The starting design is a 67-residue helical minibinder that rests its second and third helices against the target, a DUF7907 domain-containing protein from Talaromyces.

Target sequence: MRFSTISLLSLAAAAPVLGQNNGTYLKTHAGKYLGYTMVSRGIMIGLAVDGQSKASKASINSKGNLEIEIEGGESKAGMSLSDISGGPGNLSEVLIGYETPTKGFTFDQNGGLTLDEERFHGFFACREGGEEGQMYWATEETKTPDGCEKLSFAKVA

Starting binder sequence: GREEIIREIRELMREIERALAGNPDRQHRAKLMLRILQYMFSKSQDDEARLRFILAELKRLLARLQQ

Computed backbone of the complex, before any changes:
Amino acid sequence: MRFSTISLLSLAAAAPVLGQNNGTYLKTHAGKYLGYTMVSRGIMIGLAVDGQSKASKASINSKGNLEIEIEGGESKAGMSLSDISGGPGNLSEVLIGYETPTKGFTFDQNGGLTLDEERFHGFFACREGGEEGQMYWATEETKTPDGCEKLSFAKVA
Amino acid sequence: GREEIIREIRELMREIERALAGNPDRQHRAKLMLRILQYMFSKSQDDEARLRFILAELKRLLARLQQ
């Protein structure tokens, strides 16, 4: 029952299905959308953007990874809640691509984005360094740092 | 080999830190990228492909800072 070569071929075969998943936009109560920007080749950070035109579609795969459509849906990349502390109030970086995607994302009965991870204490958007709406996550319960807002993403209907 | 790549990475990280110290304004993206690459480096000591990627990205980052 162990056919490791089959799993590699299955992953490669999945690459041609770019853009076929009808992902959805994710929006907060405050009207911000989930988006991204590239900081280096294959490394993106999450953003809370103003307006759906700047937003990215996202979906949750069978492994519980939150996948974000990149370059107009030409590819997808998974979100990783990194241990890199560097945000306001020692918030941690949210990366997209390169790192192993975080498992345990789901949409609840109301379409809200949730994560089955005890260390997860929410997403935040912060205006650090003039970068508007850069996403971070909290590894412990914390007050919202100055210049930040807590994010609660939900599927757009 | 791998030891030489690691030495080059460490040297580039020092050079980038010096370049960032001399140019504090509007360096948030560059500081973020350095933090990400430092983290990846700390987790990649045994992975030559990842080390080569980190090296290449550090070179690109330094080149941007020297423009």
């Amino acid at each position: 029952m162990r056919f490791s070569t089959i799993s590699l071929l299955s992953l490669a075969a999945a690459a041609p299905v770019l853009g076929q998943n009808n992902g959805t936009y994710l929006k907060t109560h405050a009207g911000k959308y989930l988006g991204y920007t590239m900081v280096s080749r294959g490394i993106m950070i999450g953003l809370a953007v103003d307006g759906q035109s700047k937003a990215s579609k996202a979906s949750i795969n069978s492994k519980g990874n939150l996948e974000i459509e990149i370059e107009g849906g030409e590819s997808k990349a998974g979100m990783s809640l990194s241990d890199i502390s560097g945000g306001p109030g020692n918030l941690s970086e949210v990366l997209i691509g390169y790192e192993t995607p975080t498992k345990g994302f789901t949409f609840d009965q109301n379409g809200g984005l949730t994560l089955d991870e005890e260390r997860f204490h929410g997403f935040f958007a912060c205006r650090e360094g003039g970068e508007e709406g850069q996403m971070y996550w909290a590894t412990e319960e914390t007050k919202t740092p100055d210049g930040c807002e807590k994010l609660s993403f939900a599927k757009v209907a | 080999g791998r030891e030489e790549i690691i030495r080059e990475i460490r040297e580039l990280m020092r050079e980038i830190e010096r370049a960032l110290a001399g140019n504090p304004d509007r360096q948030h993206r560059a500081k973020l990228m350095l933090r990400i690459l430092q983290y990846m480096f700390s987790k990649s000591q045994d992975d030559e492909a990842r080390l080569r990627f980190i090296l290449a990205e550090l070179k690109r980052l330094l080149a941007r800072l020297q423009q």

On the binder's helix 2, Leu32, Met33, Ile36 and Met40 cover the target's strand residues Val39, Ile43, Ile45 and Leu95, while Arg29 and Arg35 form salt bridges with target Glu131 and Glu93. Helix 3 brings Phe53 against target Ile43 and Tyr98. All structures and binding changes here come from a model's assessment of each variant's interface, not from measurement.

## Step 1

Problem: How do p.Met33Val and p.Met40Tyr, both in helix 2, change the starting design?

Solution: Predicted affinity is much higher, and this becomes the running best. Val33 keeps methionine's contact with target Val39 but releases Ser40. Tyr40 retains target Ile43 and Tyr98 and adds Leu95 and Glu99. Its broad ring plausibly covers this patch better, though neither mutation is tested alone.

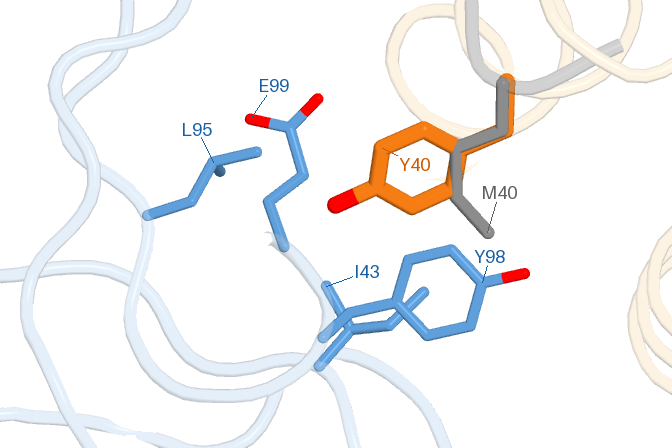
p.Met40Tyr near target Ile43, Leu95, Tyr98 and Glu99, with the old side chain gray, the new one orange and target residues blue. Each close-up shows one of several predicted models, with close polar atoms joined by dashes; a bond that most other predictions lack is treated as absent in the text.

## Step 2

Problem: What follows from p.Ile6Lys in helix 1, p.Tyr39Phe in helix 2, and p.Glu57Thr and p.Arg64Glu in helix 3?

Solution: The variant scores above the running best and replaces it. Tyr39 touched only target Ile84; Phe39 also reaches Ser82, Leu95 and Tyr98, so a ring without a hydroxyl may settle more easily into this largely nonpolar patch. Thr57 gives up a hydrogen bond to target Ser40, and Lys6 and Glu64 have no lasting partners.

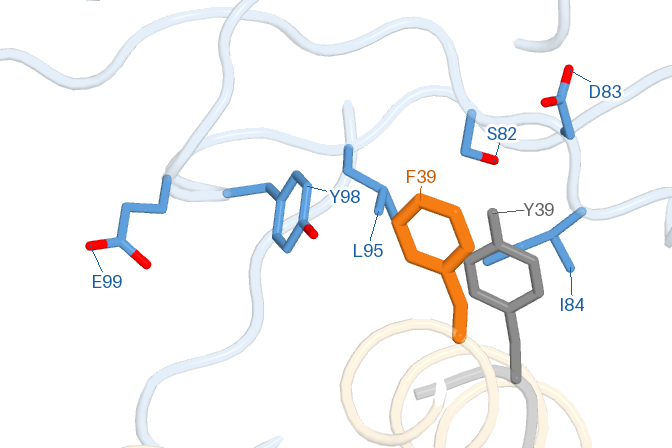
p.Tyr39Phe among target Ser82, Ile84, Leu95 and Tyr98.

## Step 3

Problem: What is the effect of p.Arg29His, p.Arg35Ser and p.Lys43Phe in helix 2, with p.Asp47Tyr in the following loop?

Solution: The set is predicted to be strongly deleterious and is dropped. The model cannot place the binder reliably. A likely cause is that histidine and serine lack the length and dependable charge with which the arginines paired with target Glu131 and Glu93.

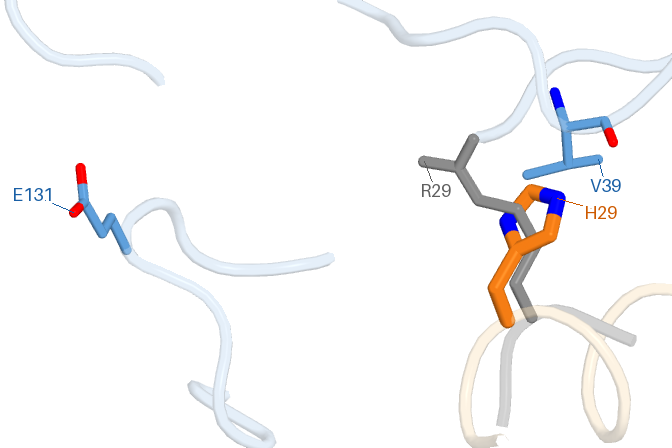
p.Arg29His beside target Val39 and Glu131.

## Step 4

Problem: How does the binder fare with p.Arg29Met, p.Leu37Arg, p.Tyr40Leu and p.Arg50Asn?

Solution: It scores far below the running best, with no dependable binding arrangement. The mutations remove the charges that paired with target Glu131 and Glu99, take away the ring against target Tyr98, and put a charge where leucine met target Ile43. Any of these could contribute.

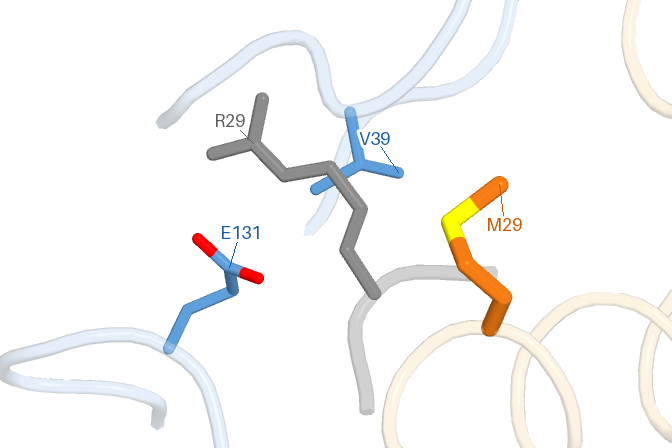
p.Arg29Met laid onto the earlier design's pose, near target Val39 and Glu131.

## Step 5

Problem: What do p.Val33Thr, p.Leu37Met and p.Phe39Tyr do along helix 2?

Solution: They are predicted to destabilize the complex greatly and are discarded. Thr33 only grazes target Val39 and Ser40, and Met37 only grazes Ile43, where their predecessors sat snugly. Tyr39 keeps target Ile84 and gains Asp83 but loses Ser82, Leu95 and Tyr98. Looser nonpolar packing seems to outweigh the new hydrogen bonds elsewhere.

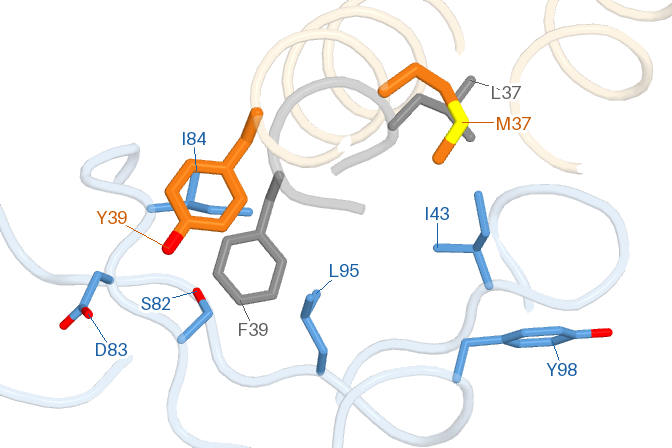
p.Phe39Tyr and p.Leu37Met with target Ile43, Ile84, Leu95 and Tyr98.

## Step 6

Problem: What happens with p.Leu32Ala, p.Arg35Lys and p.Lys43Glu in helix 2, plus p.Arg60Pro in helix 3?

Solution: Predicted affinity is far lower, so the running best stands. The binder's position becomes uncertain. Alanine is probably too small to span target Val39, Ile45 and Glu93 as leucine did, and proline can disrupt a helix. Lysine keeps the charge at 35, but its own effect is hidden.

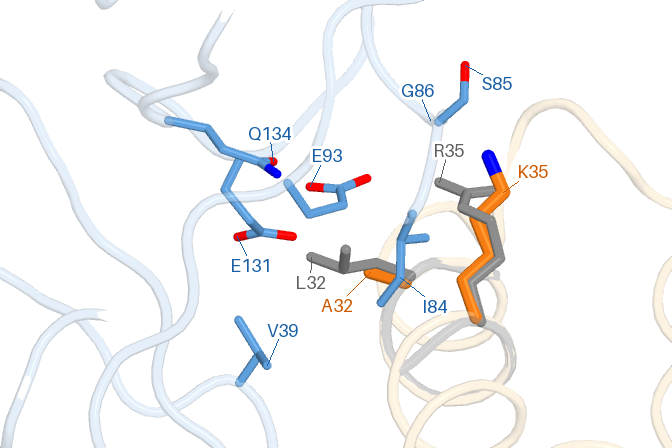
p.Arg35Lys and p.Leu32Ala laid onto the earlier design's pose, near target Val39, Ile84 and Glu93.

## Step 7

Problem: How does helix 2 respond to p.Ile36Pro, p.Leu37Phe and p.Lys43Leu?

Solution: The variant scores far below the running best and is set aside, lacking a trustworthy placement. Ile36 lay against target Ile43 and Leu95, with Leu37 also on Ile43. Proline cannot donate a backbone hydrogen bond and may kink the main binding helix.

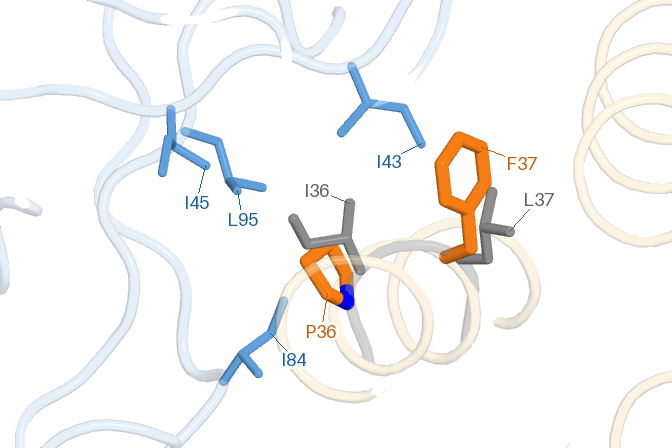
p.Ile36Pro and p.Leu37Phe laid onto the earlier design's pose, near target Ile43 and Leu95.

## Step 8

Problem: What comes of p.His28Leu in helix 2 with p.Thr57Phe in helix 3?

Solution: The pair is predicted to be highly deleterious and is not kept. No credible docking emerges, which the old contacts hardly explain: His28 had no steady partner, and Thr57 merely brushed target Ser40, Arg41 and Ile43. Phenylalanine might crowd that edge.

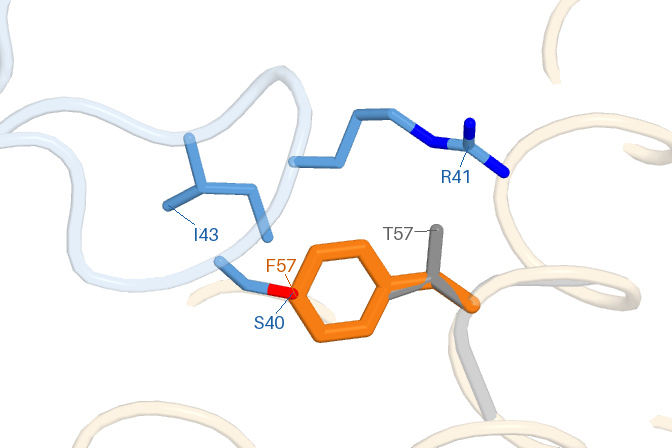
p.Thr57Phe laid onto the earlier design's pose, near target Ser40, Arg41 and Ile43.

## Step 9

Problem: What results from p.Arg29Leu and p.Arg35Tyr in helix 2?

Solution: Predicted affinity is much lower, and the running best stays. The model finds no convincing fit. Neither uncharged replacement can form a salt bridge with target Glu131 or Glu93, suggesting that at least one of these arginines anchors the helix.

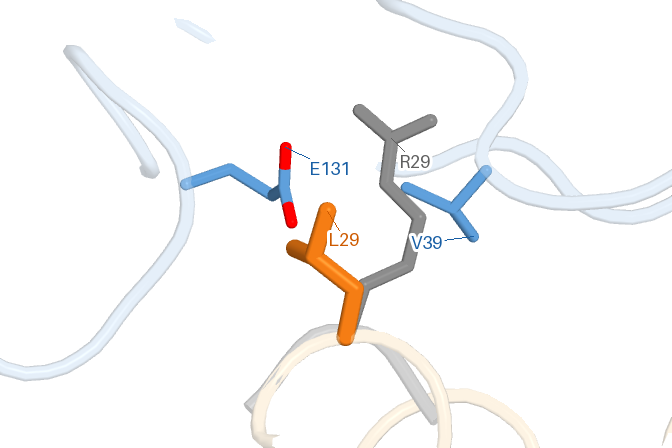
p.Arg29Leu laid onto the earlier design's pose, near target Val39 and Glu131.

## Step 10

Problem: How does p.Arg29Met perform when paired with p.Tyr40Gln?

Solution: This pair is predicted to destabilize the complex severely and is rejected. The binding geometry is unresolved. Methionine lacks the charge for target Glu131, and glutamine offers target Tyr98 no aromatic surface; either loss may matter.

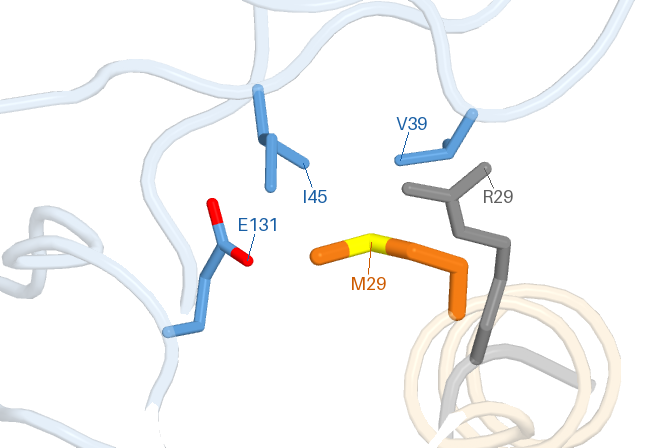
p.Arg29Met with target Val39, Ile45 and Glu131.

## Step 11

Problem: What is the outcome of p.Arg29Leu, p.Val33Leu, p.Lys43Asn and p.Arg60Phe?

Solution: The variant scores far below the running best, which is retained. Leu29 touches target Glu131 without the salt bridge, while Leu33 preserves contact with target Val39 and Ser40. The binder shifts, and Phe39 loses target Leu95 and Tyr98. Removing Arg60's like charge beside target Arg41 evidently does not compensate.

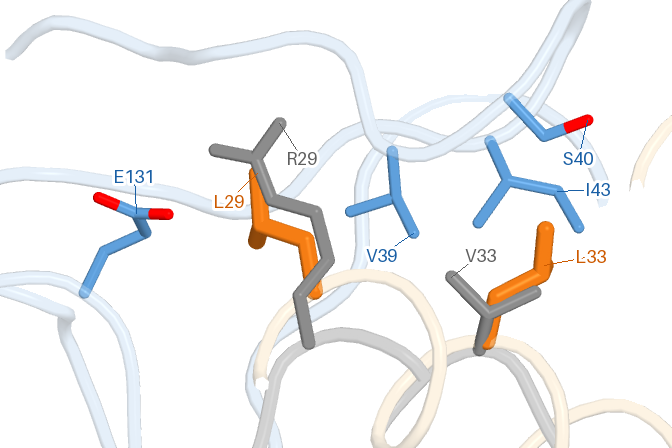
p.Arg29Leu and p.Val33Leu with target Val39, Ser40 and Glu131.

## Step 12

Problem: What do p.Leu32Ala in helix 2 and p.Arg50Pro in helix 3 bring?

Solution: Predicted affinity is far lower, and both are dropped. The binder has no well-defined position. Alanine probably leaves a gap over target Val39 and Ile45, while proline removes the salt bridge to target Glu99 and may distort helix 3.

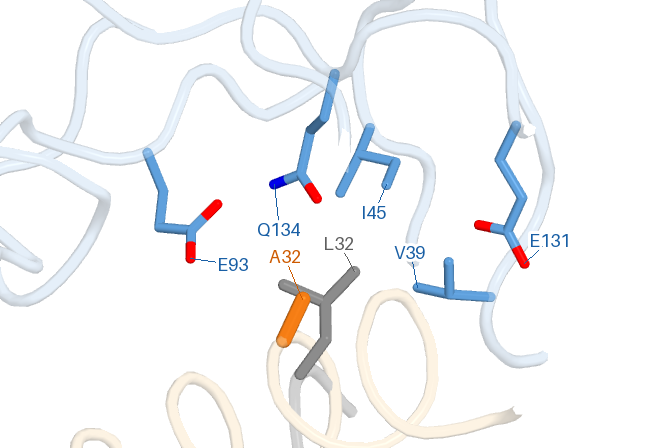
p.Leu32Ala with target Val39, Ile45 and Glu93.

## Step 13

Problem: How do p.His28Pro, p.Phe39Tyr, p.Asp46Glu and p.Arg60Ala affect the binder?

Solution: Together they are predicted to be about neutral, so the running best is unchanged. Tyr39 loses target Tyr98 but keeps Ser82, Ile84 and Leu95 and hydrogen-bonds to Glu99. Tyrosine can therefore be accommodated, perhaps when its hydroxyl finds a partner. Ala60 gives up both contact and charge repulsion with target Arg41; Pro28 and Glu46 make little or no contact.

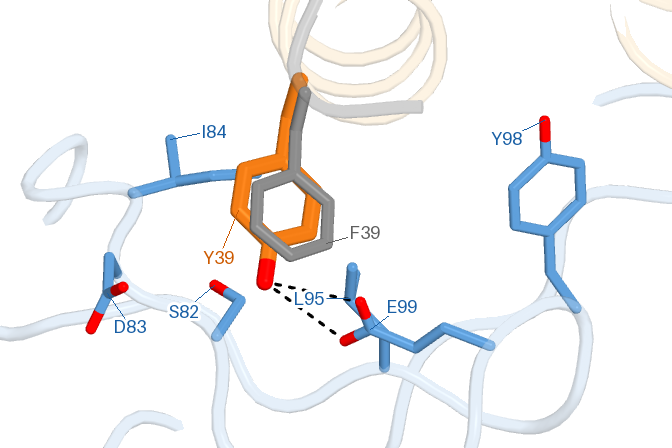
p.Phe39Tyr with target Ser82, Ile84, Leu95, Tyr98 and Glu99.

## Step 14

Problem: What follows from p.Ser44Asn and p.Asp47Asn in the loop after helix 2, with p.Arg50Met in helix 3?

Solution: These are predicted to stabilize the complex, giving a new running best. Asn44 hydrogen-bonds to target Tyr98, where serine had no steady contact. Asn47 replaces aspartate's like-charge clash with target Glu99 with a hydrogen bond. Met50 rests against that glutamate in place of a salt bridge. Neutral amides appear to suit this edge, though the credit is shared.

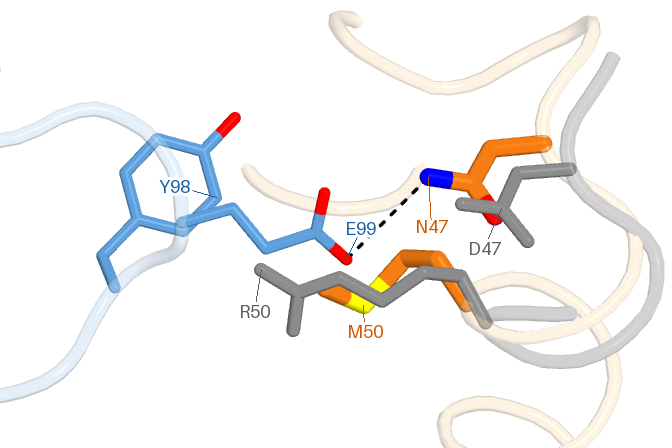
p.Arg50Met and p.Asp47Asn with target Tyr98 and Glu99.

## Step 15

Problem: What is the effect of p.Leu32Ile and p.Tyr40Asp in helix 2?

Solution: The pair is predicted to be deleterious and is left behind. Ile32 trades target Val39 for Ile45. Asp40 hydrogen-bonds to target Tyr98 but brings a negative charge near Glu99, a plausible penalty. The binder shifts, and its Ile36 loses target Ile43.

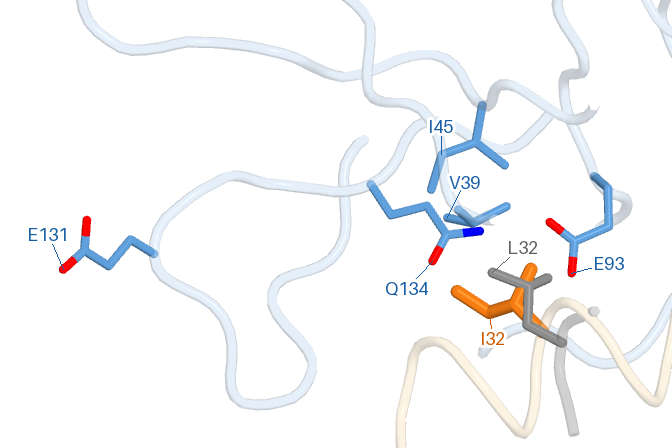
p.Leu32Ile with target Val39, Ile45 and Glu93.

## Step 16

Problem: How does the binder fare with p.Glu11Arg, p.His28Pro, p.Phe39Tyr and p.Met50Ile?

Solution: It scores below the running best, which stays. In that design His28 hydrogen-bonds to target Glu131, which proline cannot do. Tyr39 loses target Leu95, Ile50 scarcely reaches target Glu99, and position 11 remains without a partner. Several small losses may add up.

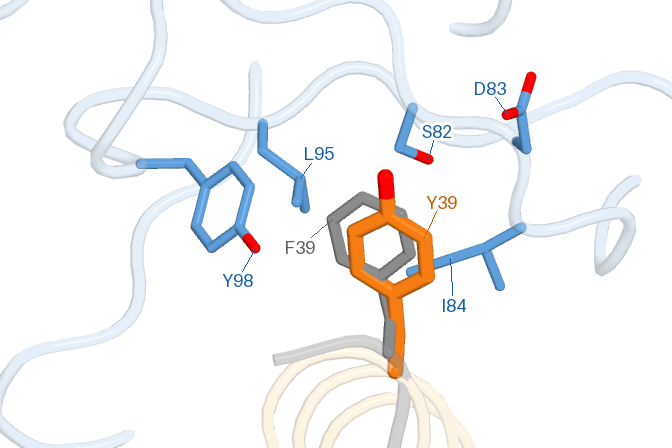
p.Phe39Tyr with target Ser82, Ile84, Leu95 and Tyr98.

## What the predictions favor

The best design overall carries the mutations from steps 1, 2 and 14. Its modelled interface is confident, and its predicted affinity is much higher than the starting design's.

Final binder sequence: GREEIKREIRELMREIERALAGNPDRQHRAKLVLRILQFYFSKNQDNEAMLRFILATLKRLLAELQQ

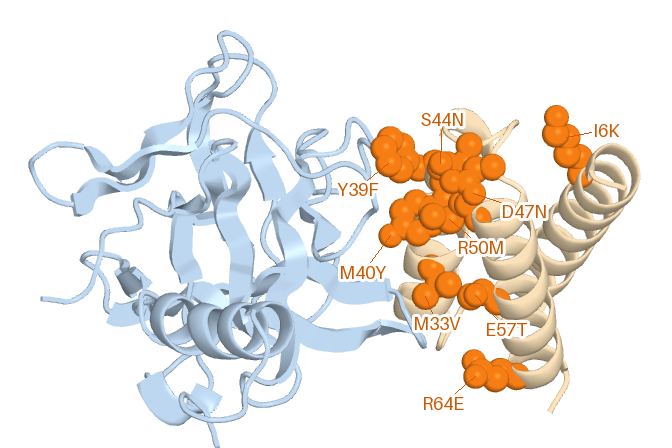
The final complex, with the target pale blue, the binder pale orange and side chains that differ from the start as orange spheres.

The predictions favor an intact helix 2 with a nonpolar face: Leu32, Val33, Ile36 and Leu37 over target Val39, Ile43 and Leu95, supported by Phe53 from helix 3. Aromatic rings suit binder positions 39 and 40, with phenylalanine against target Ile84 and Leu95 and tyrosine against target Tyr98. Arginines at 29 and 35 pair with target Glu131 and Glu93, while neutral Asn44, Asn47 and Met50 suit the target's Tyr98 and Glu99 edge.

The predictions disfavor replacing those arginines, shrinking Leu32, introducing proline within the binding helices' contact region, and placing negative charge near target Glu99. Because every step combines mutations, these preferences are inferred from patterns and remain unproven for any single position.